The target was an FCD domain-containing protein from Rhodobacterales, and the antibody was an Fv with one heavy and one light chain.

Target sequence: MHDILSLLATLSRPRLLVRAARLGANDYRRHPHLRRLLGSHALPGHGASVMRLLEIEAEFDEQRRSRDAAYSVSDHVEVLSAVMGEARLLRAQLSAGRDAVT

Starting antibody, with each chain numbered sequentially from its first residue: VH: EVQLVQSGAEVKKPGDSLKISCKGSGYTFTNYYIGWVRQKPGKGLEWMGIIDVGDSITRYSPSSLGQVSISVDKSISTAYLQWSSLKASDTAMYYCARQEKEIVDAEDYEPKEYWGQGTLVTVSS VL: QSVLTQPPSVSAAPGQKVTISCSGSNSKFAGLWMSWYQQLPETAPKLLIYENNKRPSGIPDRFSGSKSGTSATLGITGLQTGDEADYYCGTDLDVNGSFVFGTGTKVTVL

Computed backbone of the complex, before any changes:
Amino acid sequence: MHDILSLLATLSRPRLLVRAARLGANDYRRHPHLRRLLGSHALPGHGASVMRLLEIEAEFDEQRRSRDAAYSVSDHVEVLSAVMGEARLLRAQLSAGRDAVT
Amino acid sequence: EVQLVQSGAEVKKPGDSLKISCKGSGYTFTNYYIGWVRQKPGKGLEWMGIIDVGDSITRYSPSSLGQVSISVDKSISTAYLQWSSLKASDTAMYYCARQEKEIVDAEDYEPKEYWGQGTLVTVSS
Amino acid sequence: QSVLTQPPSVSAAPGQKVTISCSGSNSKFAGLWMSWYQQLPETAPKLLIYENNKRPSGIPDRFSGSKSGTSATLGITGLQTGDEADYYCGTDLDVNGSFVFGTGTKVTVL
Repeated sequence: MHDILSLLATLSRPRLLVRAARLGANDYRRHPHLRRLLGSHALPGHGASVMRLLEIEAEFDEQRRSRDAAYSVSDHVEVLSAVMGEARLLRAQLSAGRDAVT
Repeated sequence: EVQLVQSGAEVKKPGDSLKISCKGSGYTFTNYYIGWVRQKPGKGLEWMGIIDVGDSITRYSPSSLGQVSISVDKSISTAYLQWSSLKASDTAMYYCARQEKEIVDAEDYEPKEYWGQGTLVTVSS
Repeated sequence: QSVLTQPPSVSAAPGQKVTISCSGSNSKFAGLWMSWYQQLPETAPKLLIYENNKRPSGIPDRFSGSKSGTSATLGITGLQTGDEADYYCGTDLDVNGSFVFGTGTKVTVL
């Protein structure tokens, strides 16, 4: 239950990249952003979405580190913002599920 | 106890080569950045560049690019700043600083910055 | 060219308040988080403020920061003789670790 969130708690990236993504996460909306990022008509659950987004993010980070000409800062910020947005929603979902018993 | 200990003061002549060091201890050296900052006499702080110790990738300020080289030796937890040919205008105090990588899934956390004591480099003819 | 401009100096009597401005040279600074550093004589700089207005542990609350648009302000209330130092704003410029310091402000306690 905590595996993906525990992984996120140890993930680090350059300061400006993370701070830009954190601002972008405030405007994150699942439908327009996640659909485009995942290339899917059906939106996965929050946990599955975080897992898939982290795979995509890792590709951007490798491009950044290797100075790949295809690297896009704005695309990397966008995918990190979605990771943060889905992680927030996943935490809310898990808390609501625990509280539903009462 | 995190420490950054820099090499001692240097007195050089124009044209000399020089390599100054910054040794980190009390932490996992490869998990951080090391930045270099200079301060010319009576002037302000000037960021020179940074190295990601984990992957050895460097970035330089426009004024430092092509003028100095930043490197690391992971086996002895040491970062370096190196000139192939010093100029009188390189006379300055040089600081190294450890900078944390930012945690993606954290709301707010207090950054911890650690600075070396500085290395005074004097270049005079 | 990206520059953070500060007044060269400010001064006040003990117990008074000083403010130090930091003005960005272009619009990209509007989206960046500002930090502030104190440099006491003959010492390395020390972080005072991060993320515009947050204090690390051990920094007294008489130090405060704010940012509006491309400009930031450091405030020091209850000025003490030990606050006589140089103060710098600073920020990351891009996601690859580039950084800039402000031009610096000398605070003199009268």

Every structure and outcome described here was computed, not measured: the effect of each substitution was read from how a structure prediction model scored the interface.

The first round combined heavy-chain Gln99→Trp and Glu102→Tyr, both in CDR-H3, with light-chain Ala30→Gly in CDR-L1. Gln99 had hydrogen-bonded to the target's Arg15. Glu102 had formed salt bridges with target Arg19 and Arg22, and Ala30 had no steady contact. The triple variant was far inferior by the score, and the starting design remained the reference. The model settled on no reliable pose, so no new contacts could be read. Replacing an acid that faced two arginines with a neutral tyrosine probably contributed.

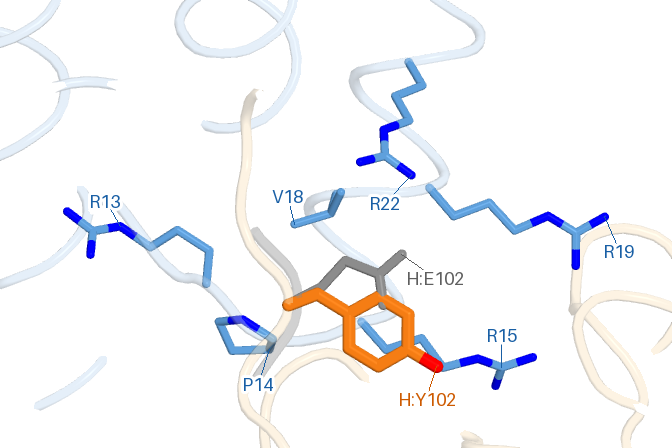
Heavy-chain Glu102→Tyr near target Arg15, Arg19 and Arg22, with the old side chain in gray, the new one in orange and the target's residues in blue. Only one of the repeated predictions is pictured each time, with dashes for its possible hydrogen bonds; the text goes by what most predictions agree on, which may be fewer bonds.

Next came two light-chain substitutions in CDR-L3, Asp92→Ile and Asp94→Ser. Asp92 had made a salt bridge with target Arg15 and lain against Leu16, while Asp94 only grazed Leu16. Together they were predicted to be very harmful, and the reference stood. Again the pose was too uncertain to interpret. Isoleucine could not have replaced the charge pairing with Arg15, which may be part of the reason.

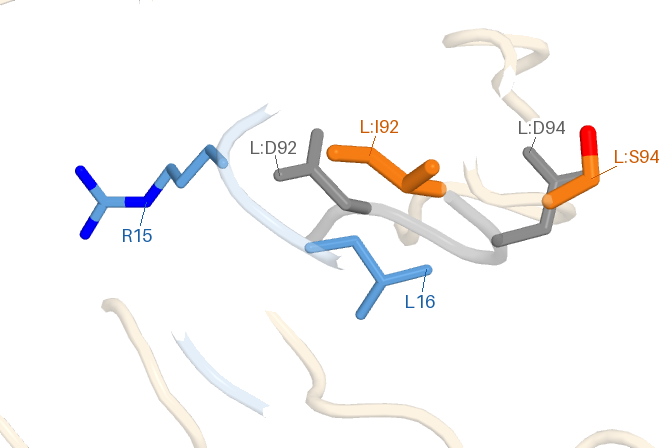
Light-chain Asp92→Ile and Asp94→Ser, with target Arg15 and Leu16.

The third round paired heavy-chain Ile57→Asn in CDR-H2 with light-chain Asp92→Asn. Ile57 had packed against target Arg65, and Asp92 still held its salt bridge with Arg15. This pair brought a predicted gain and became the new reference. The Asn57 side chain hydrogen-bonded to the backbone of Arg65, whereas Asn92 made only slight contact with Leu16. Heavy-chain Glu102 now also bridged to Arg15, which may have made up for the lost Asp92 charge. The two substitutions cannot be credited separately.

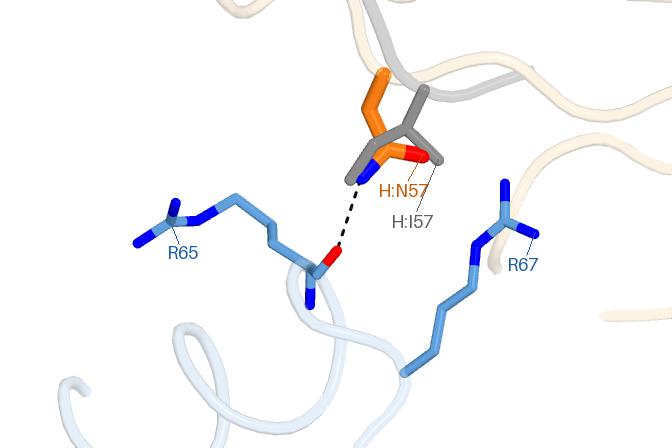
Heavy-chain Ile57→Asn beside target Arg65 and Arg67.

Heavy-chain Tyr33→Phe in CDR-H1 and Thr58→Val in CDR-H2 were then tried. Tyr33 had lightly touched target Pro14, and the backbone of Thr58 had hydrogen-bonded to Arg67. The pair was predicted to be harmless, leaving the score about level and the reference unchanged. Phe33 packed more firmly on Pro14, and Val58 kept the bond to Arg67. That bond came from the backbone, which likely explains why changing the side chain mattered little.

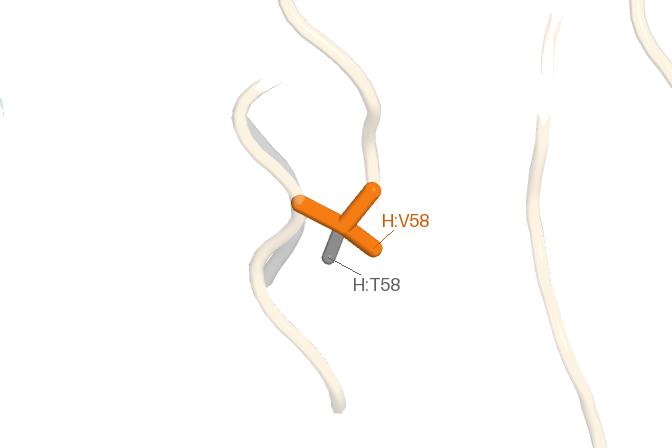
Heavy-chain Thr58→Val, with no target residue close enough to be drawn.

In round five, heavy-chain Val104→Trp and Asp105→Gln changed neighbors in CDR-H3. Val104 had packed on target Leu11, Arg13, Leu80 and Met84, and Asp105 had made a salt bridge with Arg91. The variant was expected to be a much weaker binder and was not carried forward. Trp104 still reached Leu11 and Met84 but no longer Arg13 or Leu80, and Gln105 had no steady contact. The much larger tryptophan may have fitted poorly where valine had sat, though the loss of the Asp105 charge came with it.

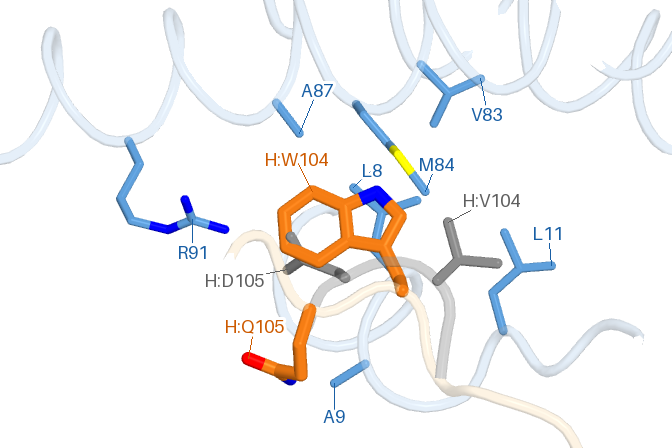
Heavy-chain Val104→Trp and Asp105→Gln among target Leu8, Leu11, Met84 and Arg91.

The sixth round joined heavy-chain Thr58→Ser with light-chain Trp33→Leu in CDR-L1. Thr58 contributed its backbone bond to target Arg67, and Trp33 packed on Leu16, Arg19 and Leu23. The result was a predicted loss, so the reference held. Ser58 kept the backbone bond, while Leu33 retained only its contact with Arg19. The smaller leucine surface is the likelier cause, although the pair was not separated.

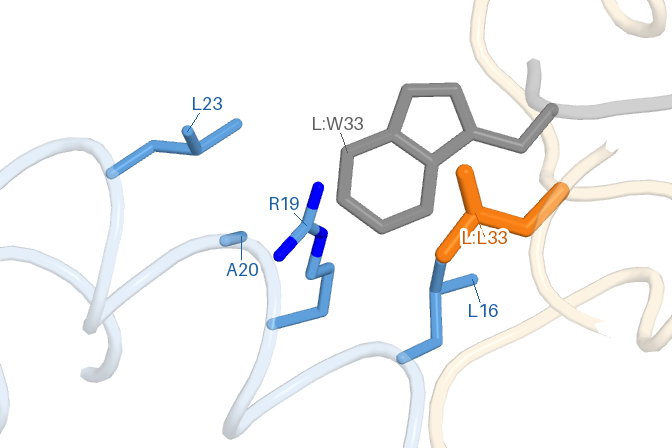
Light-chain Trp33→Leu beside target Leu16, Arg19 and Leu23.

Trp33→Leu returned in round seven, this time with heavy-chain Asn57→Val and Asp105→Ile. Asn57 had bonded to the backbone of target Arg65, and Asp105 had bridged to Arg91. The combination was predicted to destabilize the complex and was set aside. Val57 lost steady contact, while Ile105 packed on Leu8, Leu11, Arg13 and Leu80. The whole pose shifted, breaking the Thr58 bond to Arg67. Greasy contacts gained at position 105 apparently did not offset the polar ones lost.

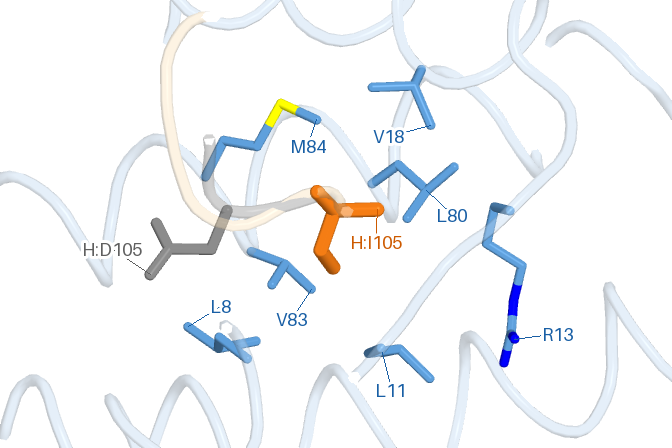
Heavy-chain Asp105→Ile near target Leu8, Leu11, Arg13 and Leu80.

Round eight made three heavy-chain substitutions: Asp55→Thr in CDR-H2, and Glu102→Lys and Asp108→Thr in CDR-H3. Asp55 had scarcely touched target Arg65, Glu102 had bridged to Arg15, Arg19 and Arg22, and Asp108 had bridged to Arg19 and Arg22. The triple variant was inferior by a wide margin, and the reference stayed. No trustworthy pose emerged. A lysine at 102 would have faced arginines with like charge, a plausible source of much of the damage.

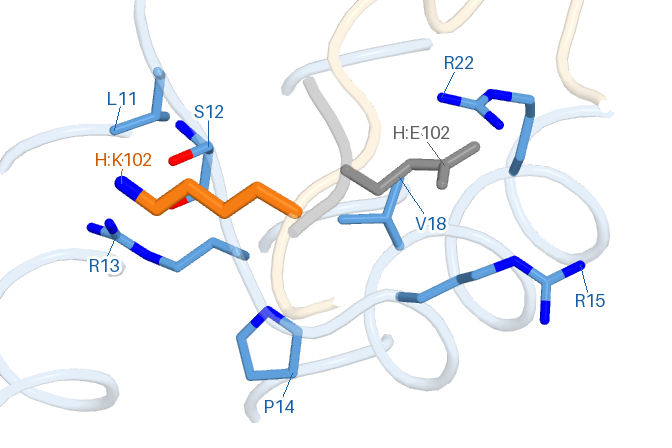
Heavy-chain Glu102→Lys, laid onto the earlier design's pose, near target Arg13, Arg15 and Arg22.

Heavy-chain Arg59→Trp in CDR-H2 and Asp105→Gly in CDR-H3 followed. Arg59 had bonded to the backbone of target Arg64 but sat near the like-charged Arg67; Asp105 had packed on Leu8 and bridged to Arg91. This pair was superior by the score and was carried forward. Trp59 packed on Arg67, and the backbone of Gly105 hydrogen-bonded to that of Leu8. Relief of the repulsion at Arg67 may have helped, but the two effects were not isolated.

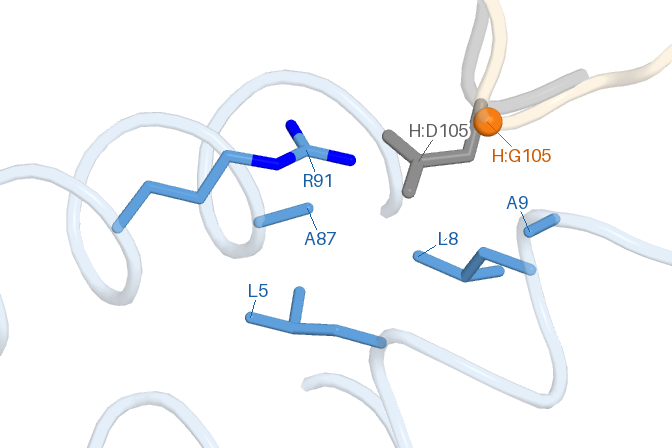
Heavy-chain Asp105→Gly near target Leu8 and Arg91.

Round ten put arginine back with heavy-chain Trp59→Arg and added Lys101→Glu in CDR-H3. Trp59 had packed on target Arg67, and Lys101 on Ser12. The pair was predicted to be strongly harmful, so both were dropped. Glu101 hydrogen-bonded to Ser12 and also packed on Arg13 and Pro14, while Arg59 again sat close to Arg67. Glu101 gained contacts, and the contacts do not explain so large a drop.

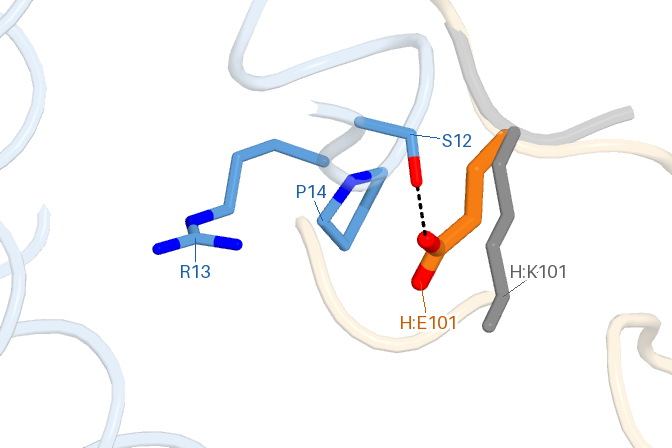
Heavy-chain Lys101→Glu beside target Ser12, Arg13 and Pro14.

Heavy-chain Asn57→Val and light-chain Trp33→Pro were tested together next. Asn57 had hydrogen-bonded to the backbone of target Arg65 and to Arg67, and Trp33 had covered Leu16, Arg19 and Leu23. The model scored the variant about equal to the reference, which was kept. Both new residues made only faint contact, Val57 with the two arginines and Pro33 with Leu16. Heavy-chain Asp55 gained a salt bridge with Arg65, which may have offset some of what was lost.

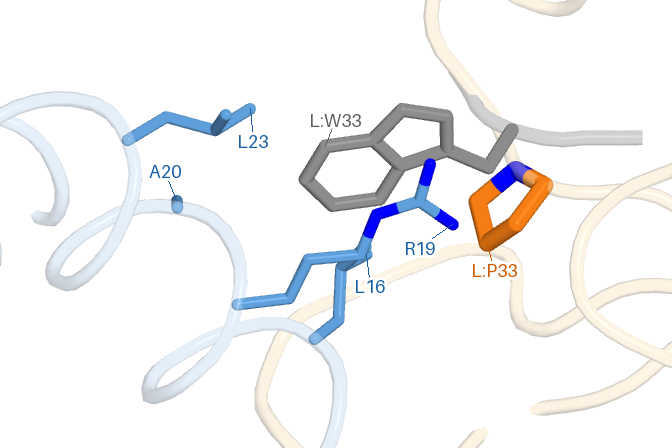
Light-chain Trp33→Pro with target Leu16, Arg19 and Leu23.

Round twelve took up Trp59→Arg and Lys101→Glu once more, now with heavy-chain Asn31→Arg in CDR-H1. Asn31 had made no steady contact; Trp59 and Lys101 still packed on target Arg67 and Ser12. The trio was expected to be a stronger binder and became the reference. Glu101 now hydrogen-bonded to both Ser12 and the backbone of Arg13. Since round ten lacked only Asn31→Arg, that substitution made the difference in this setting. Its contacts do not say why: Arg31 lay near the like-charged Arg65.

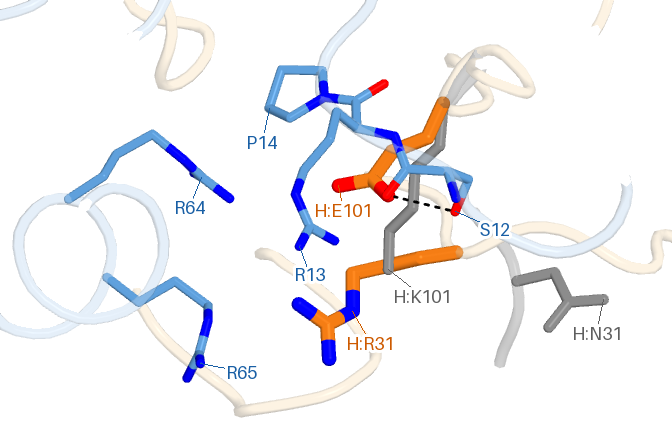
Heavy-chain Lys101→Glu and Asn31→Arg near target Ser12, Arg13, Pro14 and Arg65.

The following round changed heavy-chain Arg31→Tyr, heavy-chain Pro111→Tyr in CDR-H3 and light-chain Tyr50→Trp in the framework. Arg31 sat near target Arg65, Pro111 packed on Arg15, and Tyr50 just touched Arg15. A large predicted loss resulted, and the reference was retained. With no dependable pose, the new contacts were unknown. Three bulky aromatic side chains arriving at once may have been hard to accommodate, but none can be singled out.

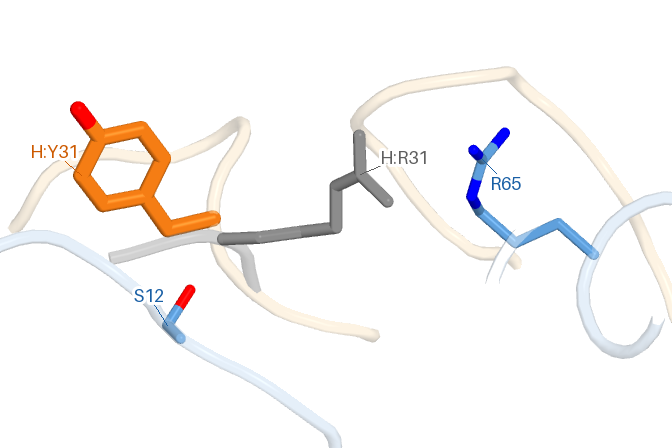
Heavy-chain Arg31→Tyr, laid onto the earlier design's pose, near target Ser12 and Arg65.

Heavy-chain Tyr32→Ser in CDR-H1 and Tyr109→Asp in CDR-H3 were joined by light-chain Trp33→Tyr. Tyr32 had no steady contact, Tyr109 brushed target Arg15 and Arg19, and Trp33 packed on Leu16, Arg19 and Leu23. The score barely moved, and the reference stayed in place. The backbone of Asp109 bonded to Arg15, while Tyr33 touched Leu16 and Leu23 only lightly. An additional salt bridge from heavy-chain Asp108 to Arg19 may have balanced the weaker light-chain packing.

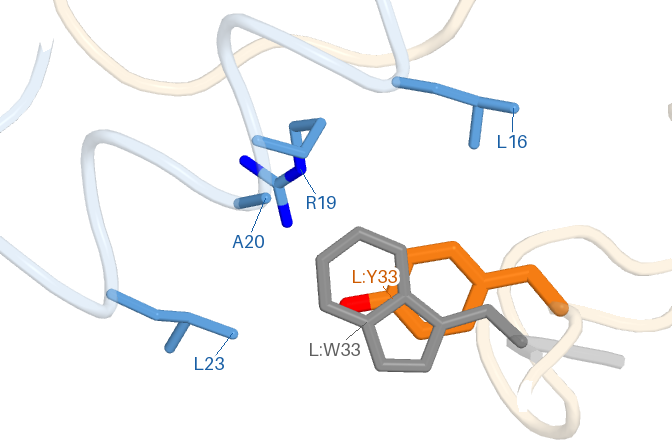
Light-chain Trp33→Tyr with target Leu16, Arg19 and Leu23.

Round fifteen brought heavy-chain Arg59→Ala, Gly105→Ser and Glu107→Tyr, the last two in CDR-H3. Arg59 packed on target Arg67 despite the like charge, Gly105 made backbone bonds to Leu8 and Arg91, and Glu107 bridged to Arg88. The complex was predicted to be severely destabilized, and none of the three was kept. The pose could not be resolved. Loss of the acid opposite Arg88 is one reasonable contributor.

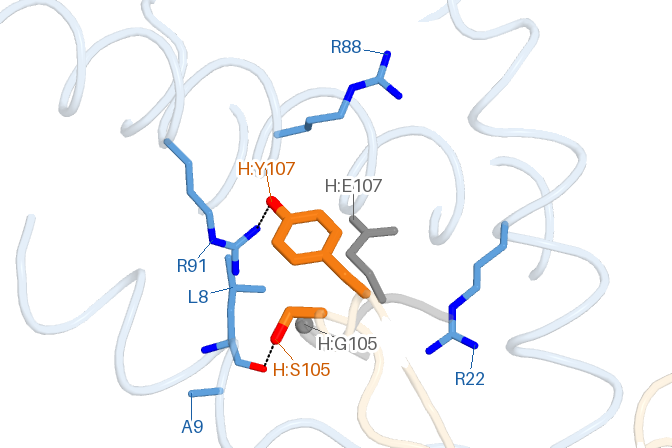
Heavy-chain Gly105→Ser and Glu107→Tyr near target Leu8, Arg88 and Arg91.

Heavy-chain Tyr33→Pro and Glu101→Asp came next. Tyr33 lightly touched target Pro14 and Arg64, and Glu101 held its hydrogen bonds to Ser12 and the Arg13 backbone. This pair was far inferior by the score, and the reference survived. Pro33 had no steady contact, and Asp101 packed only on Arg13, without either hydrogen bond. The shorter acid probably reached less well, though proline's effect was not separated.

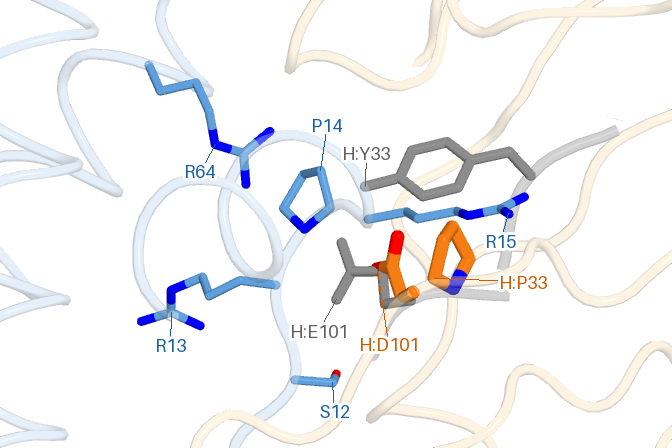
Heavy-chain Glu101→Asp and Tyr33→Pro near target Ser12, Arg13 and Pro14.

Round seventeen combined heavy-chain Gly105→Glu with light-chain Asn96→Asp in CDR-L3. Gly105 made its backbone bonds to target Leu8 and Arg91, and Asn96 hydrogen-bonded to and packed on Arg64. The pair was predicted to be very harmful and was rejected. No reliable pose was found. Charge alone would have favored new acids near arginines, so this loss remained unexplained.

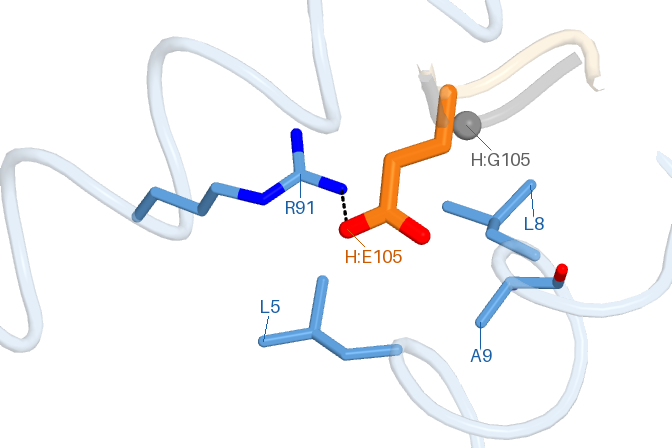
Heavy-chain Gly105→Glu near target Leu8 and Arg91.

The best design overall was therefore the one from round twelve, predicted to be far better than the start. It carried heavy-chain Asn31→Arg, Ile57→Asn, Lys101→Glu and Asp105→Gly, and light-chain Asp92→Asn; position 59 had returned to arginine.

Final design: VH: EVQLVQSGAEVKKPGDSLKISCKGSGYTFTRYYIGWVRQKPGKGLEWMGIIDVGDSNTRYSPSSLGQVSISVDKSISTAYLQWSSLKASDTAMYYCARQEEEIVGAEDYEPKEYWGQGTLVTVSS VL: QSVLTQPPSVSAAPGQKVTISCSGSNSKFAGLWMSWYQQLPETAPKLLIYENNKRPSGIPDRFSGSKSGTSATLGITGLQTGDEADYYCGTNLDVNGSFVFGTGTKVTVL

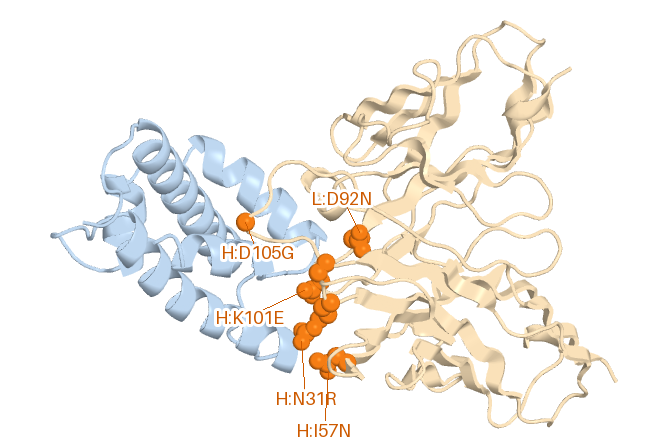
The whole final complex, with the target in pale blue, the antibody in pale orange and the side chains that differ from the start as orange spheres.

This target offered a surface rich in arginines beside a patch of leucines, and the predictions favor a binder that answers both. Heavy-chain CDR-H3 carried most of the interface. The model favored glutamate at 102, facing Arg15 and Arg22, and both variants that replaced it scored far worse. Glutamate at 107, opposite Arg88, and at 101, beside Ser12 and Arg13, also looked valuable, the latter only alongside Arg31. Valine at 104 suited the patch around Leu11, Leu80 and Met84, where tryptophan is best avoided. Glycine at 105 was favored over the serine and glutamate tried later, though always in combinations.

Elsewhere, the light chain's Trp33 covered Leu16 and Leu23. Leucine there accompanied losses, yet proline and tyrosine appeared in variants that scored about the same, so tryptophan is not clearly required. Asparagine suited light-chain position 92 better than isoleucine, and heavy-chain position 57 accepted asparagine, with valine giving mixed results. At heavy-chain 58, the backbone bond to Arg67 mattered more than the side chain. Arg31 had the clearest individual support, but only with Glu101 and Arg59 present, a reminder that extra positive charge near these arginines is not a general recipe. The predictions favor well-placed acids, modest greasy side chains over the leucines, and caution with bulky or positively charged replacements in the center of CDR-H3.